# Substitutions in a minibinder against a gammaproteobacterial UPF0102 protein

The surface covered by this binder ran from a helix studded with arginine, lysine and leucine, across a loop and its neighbouring strands, to the target's C-terminus. The target was UPF0102 protein DCS79_03480 from Gammaproteobacteria, and the binder was a 64-residue helical miniprotein. Every structure and outcome here came from model predictions, not experiments.

Target sequence: MTRETAVATGRRFEALAADYLKVRGCRIAGQNFRCKAGEIDLIVTDAESKLIFVEVRFRSSNRFGGASASVTAHKQRRLRNSAKYYLLTHSEFKTHFCRFDVVALSTNRQTNEIDVNWIKAAFV

Starting binder: MNFKEKFTKEQLKVLKKYYKAYVKAAKDGDEKEAKKLIEELKKLGIPPEELNPIYMDLVDLENQ

Predicted complex (target, then binder):
Amino acid sequence: MTRETAVATGRRFEALAADYLKVRGCRIAGQNFRCKAGEIDLIVTDAESKLIFVEVRFRSSNRFGGASASVTAHKQRRLRNSAKYYLLTHSEFKTHFCRFDVVALSTNRQTNEIDVNWIKAAFV
Amino acid sequence: MNFKEKFTKEQLKVLKKYYKAYVKAAKDGDEKEAKKLIEELKKLGIPPEELNPIYMDLVDLENQ
């Protein structure tokens, strides 16, 4: 898989995650937010006005139980710092409850279908 | 951040309760206690915009 193909594949899975969340009552507040501290794949609000920062994970196979839901302490710190930059420039969300979710996607090798696992409040 | 230099002892006690309630609200969806503690913290002089754990790095509060 070329570097361009891997980026295009990643964008496709982020779009799938966004659609999955929209069907489940979320509204997209931001996509591919980039700042000095890092980047955030998706930012959504749910029906209860929570602000949710979403990490999209993908594995091409679920032979070992699918994409990992765990986020390393280092990645958590980068995501929190990135979220801080987002909130500083989006004051409309300053009093919203915030959390960090993972949407883990994997390919079922037997059906070629995409399995989606939404891990709510993976960390705070 | 050195929380003892920024907040009174009374404020810190309630902030620790608030962080735990915030984590529970995020995981379980029960926002009742966190909202109650927001009002208590406002009365103690902490503006609501400073109560988002991300702004204050409150995840580190338990380490001080």
């Amino acid at each position: 898989m070329t570097r361009e193909t891997a980026v295009a594949t990643g964008r496709r899975f982020e779009a799938l995650a966004a659609d999955y969340l929209k069907v489940r009552g979320c509204r997209i507040a931001g996509q591919n937010f980039r700042c000095k501290a890092g980047e955030i794949d998706l930012i959504v609000t749910d029906a209860e006005s929570k602000l949710i920062f979403v990490e999209v994970r993908f594995r091409s196979s679920n032979r070992f139980g699918g994409a990992s839901a765990s986020v390393t302490a280092h990645k958590q710190r980068r995501l929190r710092n990135s979220a801080k930059y987002y909130l500083l420039t989006h004051s409309e969300f300053k009093t919203h409850f915030c959390r960090f979710d993972v949407v883990a996607l994997s390919t079922n090798r037997q059906t070629n279908e995409i399995d989606v696992n939404w891990i709510k409040a993976a960390f705070v | 951040m050195n929380f003892k230099e920024k907040f009174t002892k009374e404020q810190l006690k309630v902030l620790k309760k608030y962080y735990k309630a915030y984590v529970k609200a995020a995981k379980d969806g029960d926002e009742k206690e966190a909202k109650k503690l927001i009002e208590e913290l406002k009365k103690l002089g902490i503006p609501p915009e400073e109560l988002n754990p991300i702004y204050m790095d409150l995840v580190d509060l338990e380490n001080q």

At the start, binder helix 1 lay against target F97, C98, A121 and V124, helix 2 also met F97, and helix 3 reached the target helix around R80 to L88. Each candidate was made from the best design so far, called the reference, and compared with it. All substitutions refer to the binder.

## I54D

I54, in helix 3, sat in a largely hydrophobic pocket formed by target F53, A83, K84, L87, C98 and F100. With I54D included, the binder was predicted to fall far short of the reference. No reliable pose emerged, probably because burying a carboxylate among nonpolar groups is costly, even near a lysine. I54 stayed.

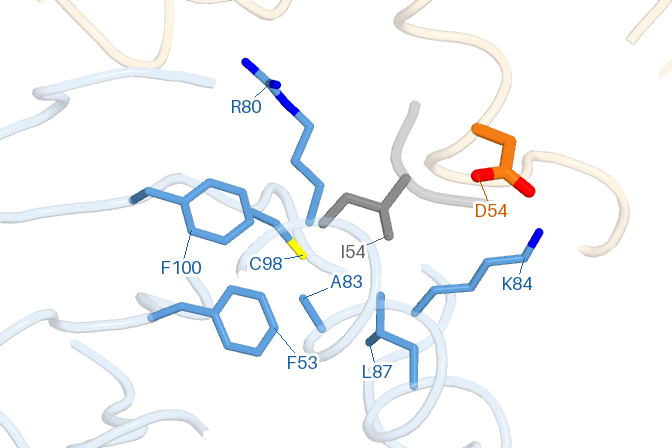
I54D laid onto the earlier pose near target F53, L87 and F100, with the old side chain gray, the new one orange and target residues blue. Dashes in these pictures mark polar contacts in a single prediction; the text counts only contacts that most of the models share.

## Y22I

Y22, in helix 1, rested on target F97, C98 and V124 and hydrogen-bonded to the C98 backbone. Through Y22I, predicted affinity dropped steeply, and the model could not place the binder with confidence. Isoleucine is shorter and cannot form that hydrogen bond, so hydrophobicity alone was apparently insufficient. The substitution was dropped.

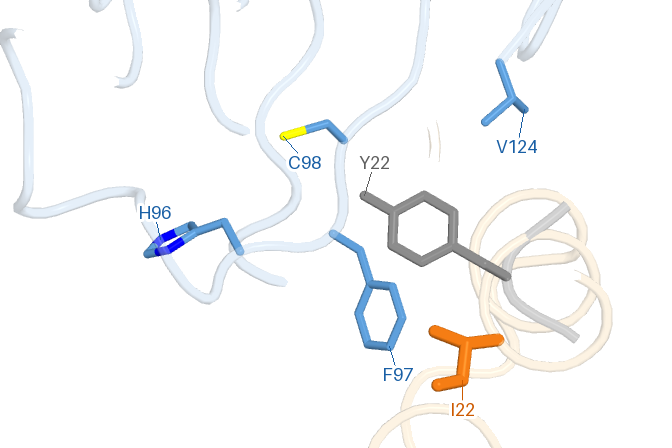
Y22I laid onto the earlier pose, beside target F97, C98 and V124.

## N52Y

N52, in helix 3, only grazed target L87, K94, H96 and C98. What N52Y did to predicted binding was lower it. The pose became uncertain, so crowding by the large ring was only a guess at the cause. N52 remained.

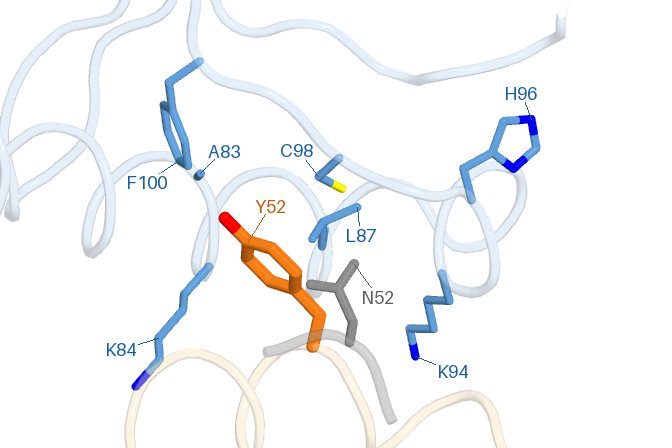
N52Y with target L87, K94, H96 and C98.

## Y22W

Y22W put a larger aromatic where tyrosine met target F97, C98 and V124. As long as it carried Y22W, the binder was expected to underperform the reference. No dependable pose was found. The indole may have fitted poorly, and it lacked the hydroxyl available for bonding to the target backbone. The reference was unchanged.

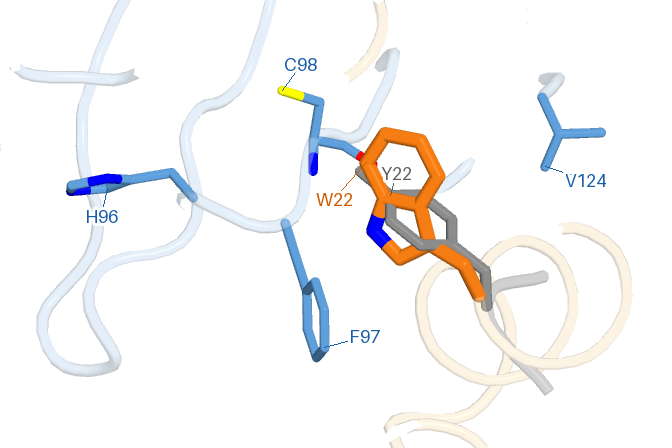
Y22W beside target H96, F97, C98 and V124.

## Y22R+I54L

This candidate changed both Y22, on the target's F97 loop, and I54, in the pocket by target F100. Through Y22R+I54L, predicted affinity rose sharply, and the candidate became the reference.

The binder shifted on the target. R22 lay against F97, while L54 had no persistent target contact. Binder I38 picked up F97, and N52 settled against L87 and hydrogen-bonded to the H96 backbone, while K27 left A121. The gain probably came from this new seating as a whole, and neither substitution could be credited alone.

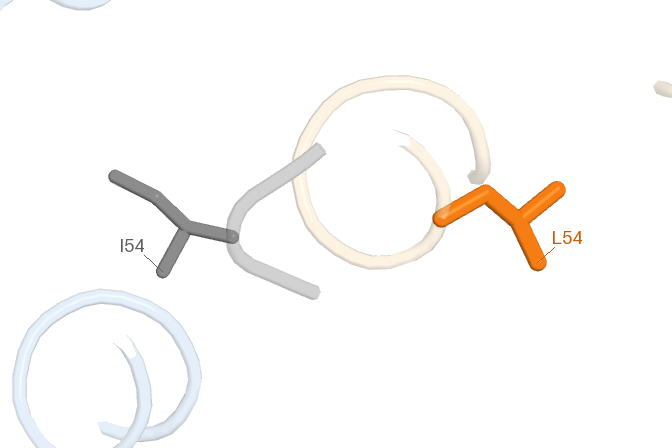
I54L with the old binder laid onto the new pose, and no target residue near enough to draw.

## D60Y

In the shifted pose, D60 of helix 3 touched target R77 and formed a salt bridge with R80. With D60Y, predicted binding went down. Y60 found no lasting contact. Elsewhere, binder A25 reached F97, P53 reached L88 and N52 bonded to the F93 backbone, but these gains apparently did not repay the lost charge pair. D60 was kept.

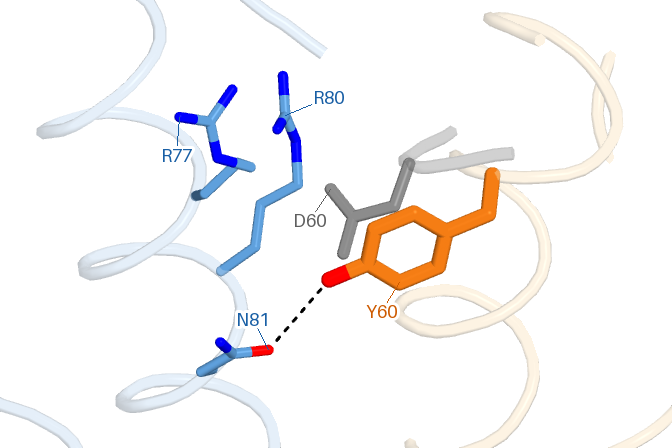
D60Y near target R77, R80 and N81.

## R22D

R22 lay against the ring of target F97. With R22D in place, the binder was predicted to trail the reference badly, and it had no trustworthy pose. Arginine can lay its long chain and flat, positive head on an aromatic ring, whereas short, negative aspartate likely offered neither the reach nor the chemistry. R22 stayed.

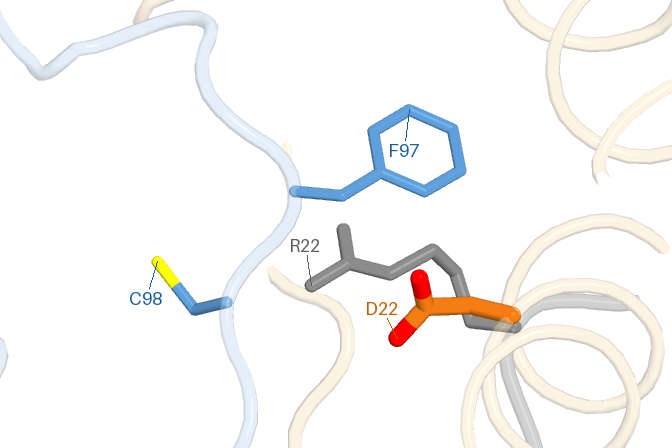
R22D laid onto the earlier pose, next to target F97 and C98.

## R22Q+Y55R

Here R22 on target F97 was replaced along with Y55 of helix 3, which now merely brushed target V124. Through R22Q+Y55R, computed affinity fell a long way, and the pose was left in doubt. Glutamine may have covered F97 less well, or the added arginine may have been repelled by this basic surface. The effects could not be separated, and neither substitution was kept.

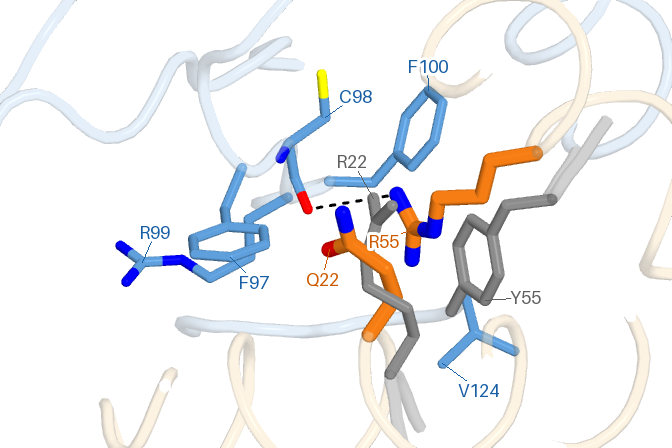
R22Q+Y55R with target F97, C98, R99, F100 and V124.

## E31Q+N52Q

E31, in helix 2, paired with target K50 and touched F97. N52 lay against target L87 and C98 and hydrogen-bonded to the backbone of K94 and H96. What E31Q+N52Q did to predicted binding was cut it severely, leaving no convincing pose. Both look conservative, but one removed a salt bridge's charge and the other lengthened a side chain that probably needed exact geometry. Either could have been responsible, and both were discarded.

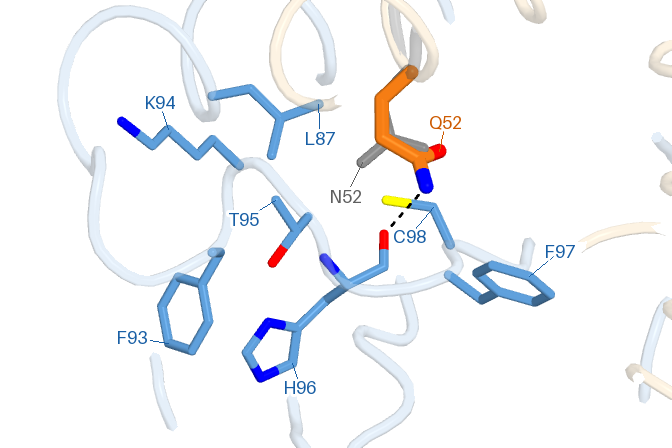
N52Q near target L87, K94, H96 and C98.

## K42S

K42, in helix 2, had no regular contact with the target. With K42S included, the binder was predicted to outbind the reference. S42 made no regular contact either, so the contacts did not explain the gain, although less positive charge might suit a basic target surface. This candidate became the reference.

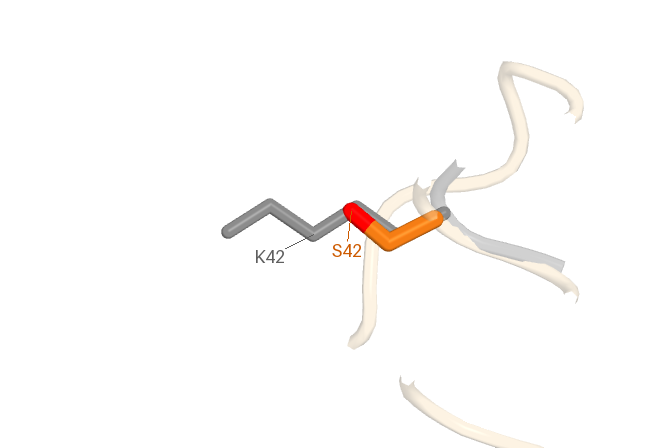
K42S, with no target residue close enough to be shown.

## P53F

P53, in helix 3, touched only target K84. Through P53F, modelled affinity rose. The new phenylalanine kept K84 and extended to target L87, L88 and K94, while binder N52 lost its packing against C98. The ring likely helped by covering the leucines and the nonpolar stems of the lysines. P53F was carried forward into the reference.

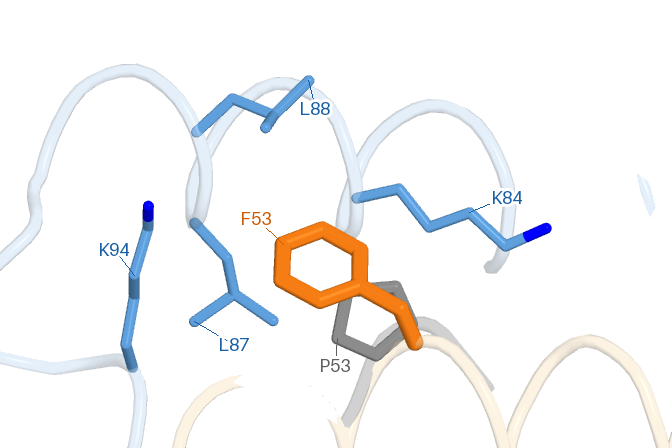
P53F with target K84, L87, L88 and K94.

## M56I

M56, in helix 3, lay against target R80, A83, K84, C98 and F100, filling much of the pocket that I54 had originally occupied. With M56I, predicted binding went down. I56 held on to R80 and K84 but lost A83, C98 and F100. The shorter, branched side chain probably could not reach as deep as flexible methionine, so M56 was retained.

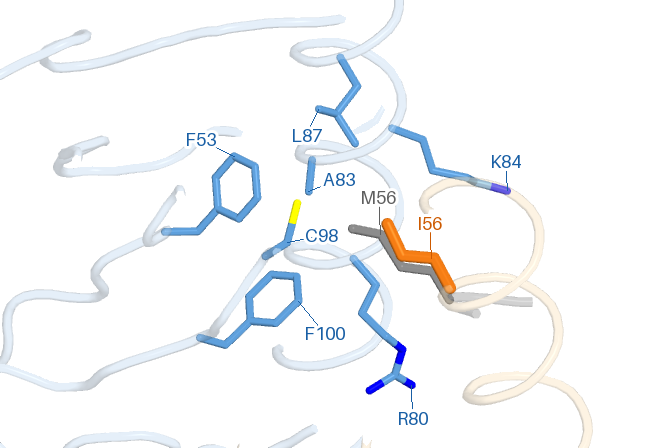
M56I among target R80, A83, K84, C98 and F100.

## V23L

V23, in helix 1, rested on V124, the target's C-terminal residue. As long as V23L was present, the binder was expected to track the reference closely. L23 touched the same valine and nothing new, suggesting room for the extra carbon but no use for it. The reference kept V23.

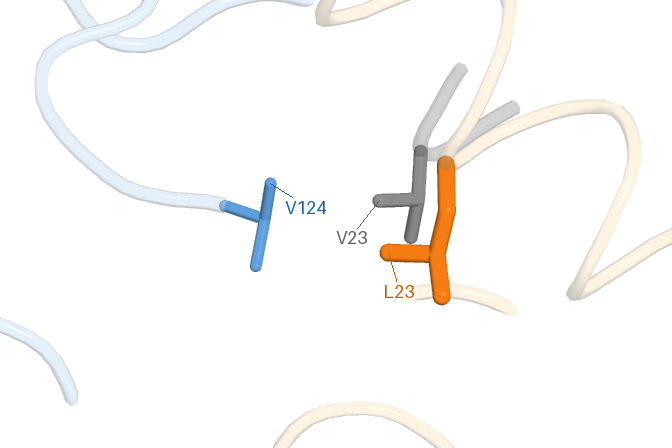
V23L next to target V124.

## A34G

A34, in helix 2, set its methyl group against target F97. Through A34G, predicted affinity declined, and G34 scarcely reached the ring. Removing the methyl probably left a gap, and glycine may also have loosened the helix. A34 stayed.

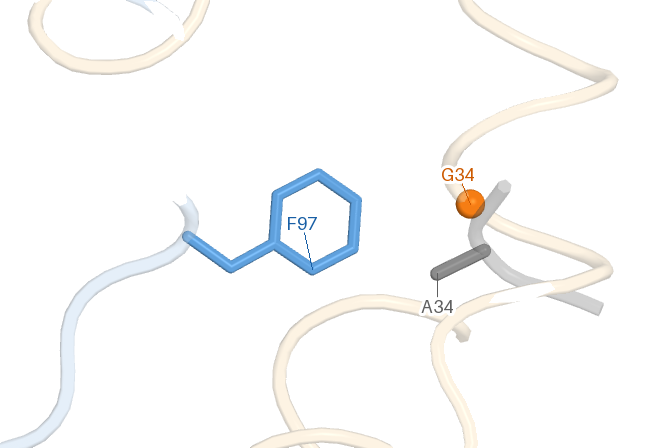
A34G beside target F97.

## E49R+D60Q

This candidate replaced two acids in helix 3: E49, which lay against target K94, and D60, which paired with target R80. What E49R+D60Q did to predicted binding was reduce it. R49 only skimmed K94 and T95, while Q60 touched R77 and kept a hydrogen bond to R80 in place of the salt bridge. Both substitutions made the binder more positive opposite basic residues, a plausible cause, though their shares were unknown. Neither was adopted.

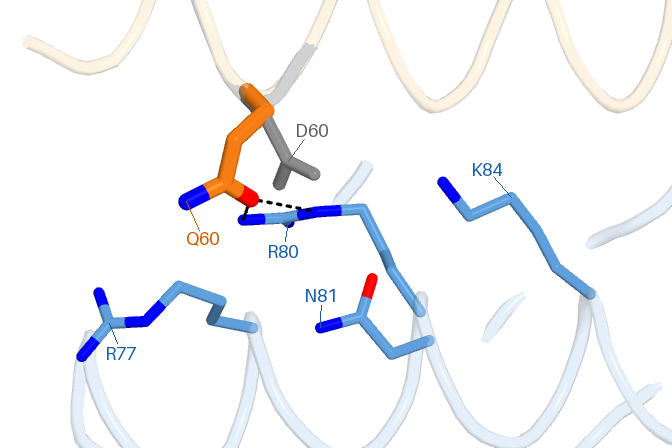
D60Q with target R77, R80, N81 and K84.

## F53E+V59Y

In helix 3, binder F53 covered target K84, L87, L88 and K94, and V59 touched target R80 and V124. With F53E+V59Y included, the binder was predicted to lag far behind the reference. E53 retained only K84, and Y59 only V124. Elsewhere, binder A26 gained R99 and N52 regained C98, while K35 lost F97. Uncovering the target leucines was a likely cost, but the bulky tyrosine may have contributed too. Both were rejected.

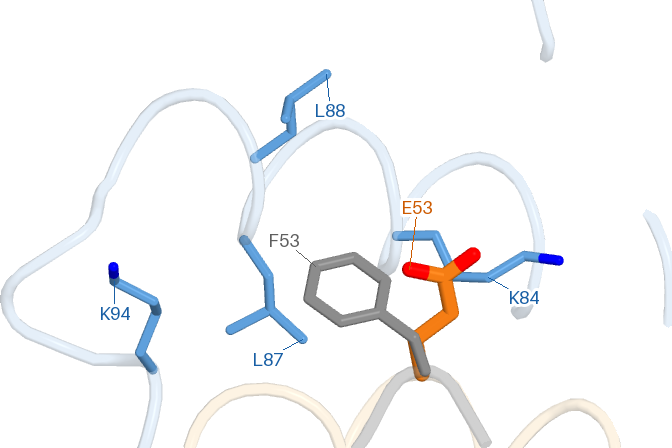
F53E with target K84, L87, L88 and K94.

## The best design and what the target favored

The best design carried Y22R+K42S+P53F+I54L. It was predicted to bind far better than the starting binder, with a confidently modelled interface.

Final binder: MNFKEKFTKEQLKVLKKYYKARVKAAKDGDEKEAKKLIEELSKLGIPPEELNFLYMDLVDLENQ

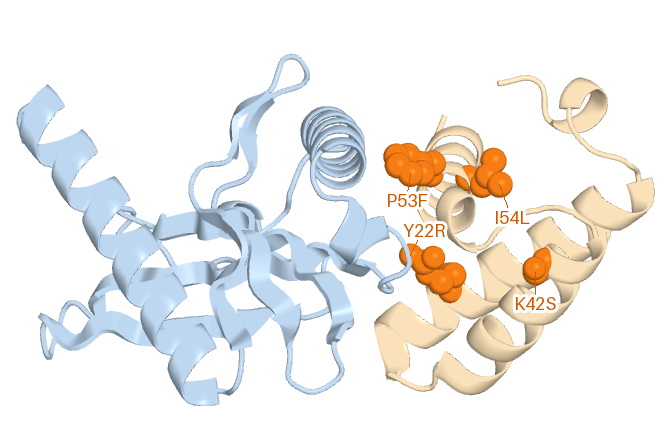
The whole final complex, with the target pale blue, the binder pale orange and side chains that differ from the start as orange spheres.

The predictions favored surrounding target F97, which was met by binder R22, E31, A34, K35 and I38. Alanine suited position 34 better than glycine. Arginine at 22 belonged to the best pose, although it was never tested apart from I54L.

They also favored nonpolar cover along the target helix: a long, flexible methionine at binder position 56 reaching toward target A83, C98 and F100, and an aromatic ring at 53 over target L87 and L88. Asparagine at 52 supplied hydrogen bonds to the loop backbone, and either valine or leucine served at 23 against target V124.

Around these sites, the preferred design set acids against the target's basic residues, with binder E31 at K50, E49 at K94, D57 at K84 and D60 at R80. Of these, only D60 was replaced on its own. Serine was preferred to lysine at 42, for reasons the contacts left open.

The predictions argued against removing those acids, enlarging N52, shortening the side chains at 34 or 56, placing isoleucine, tryptophan or aspartate at 22, and putting a carboxylate wherever the binder covered the target's hydrophobic patches.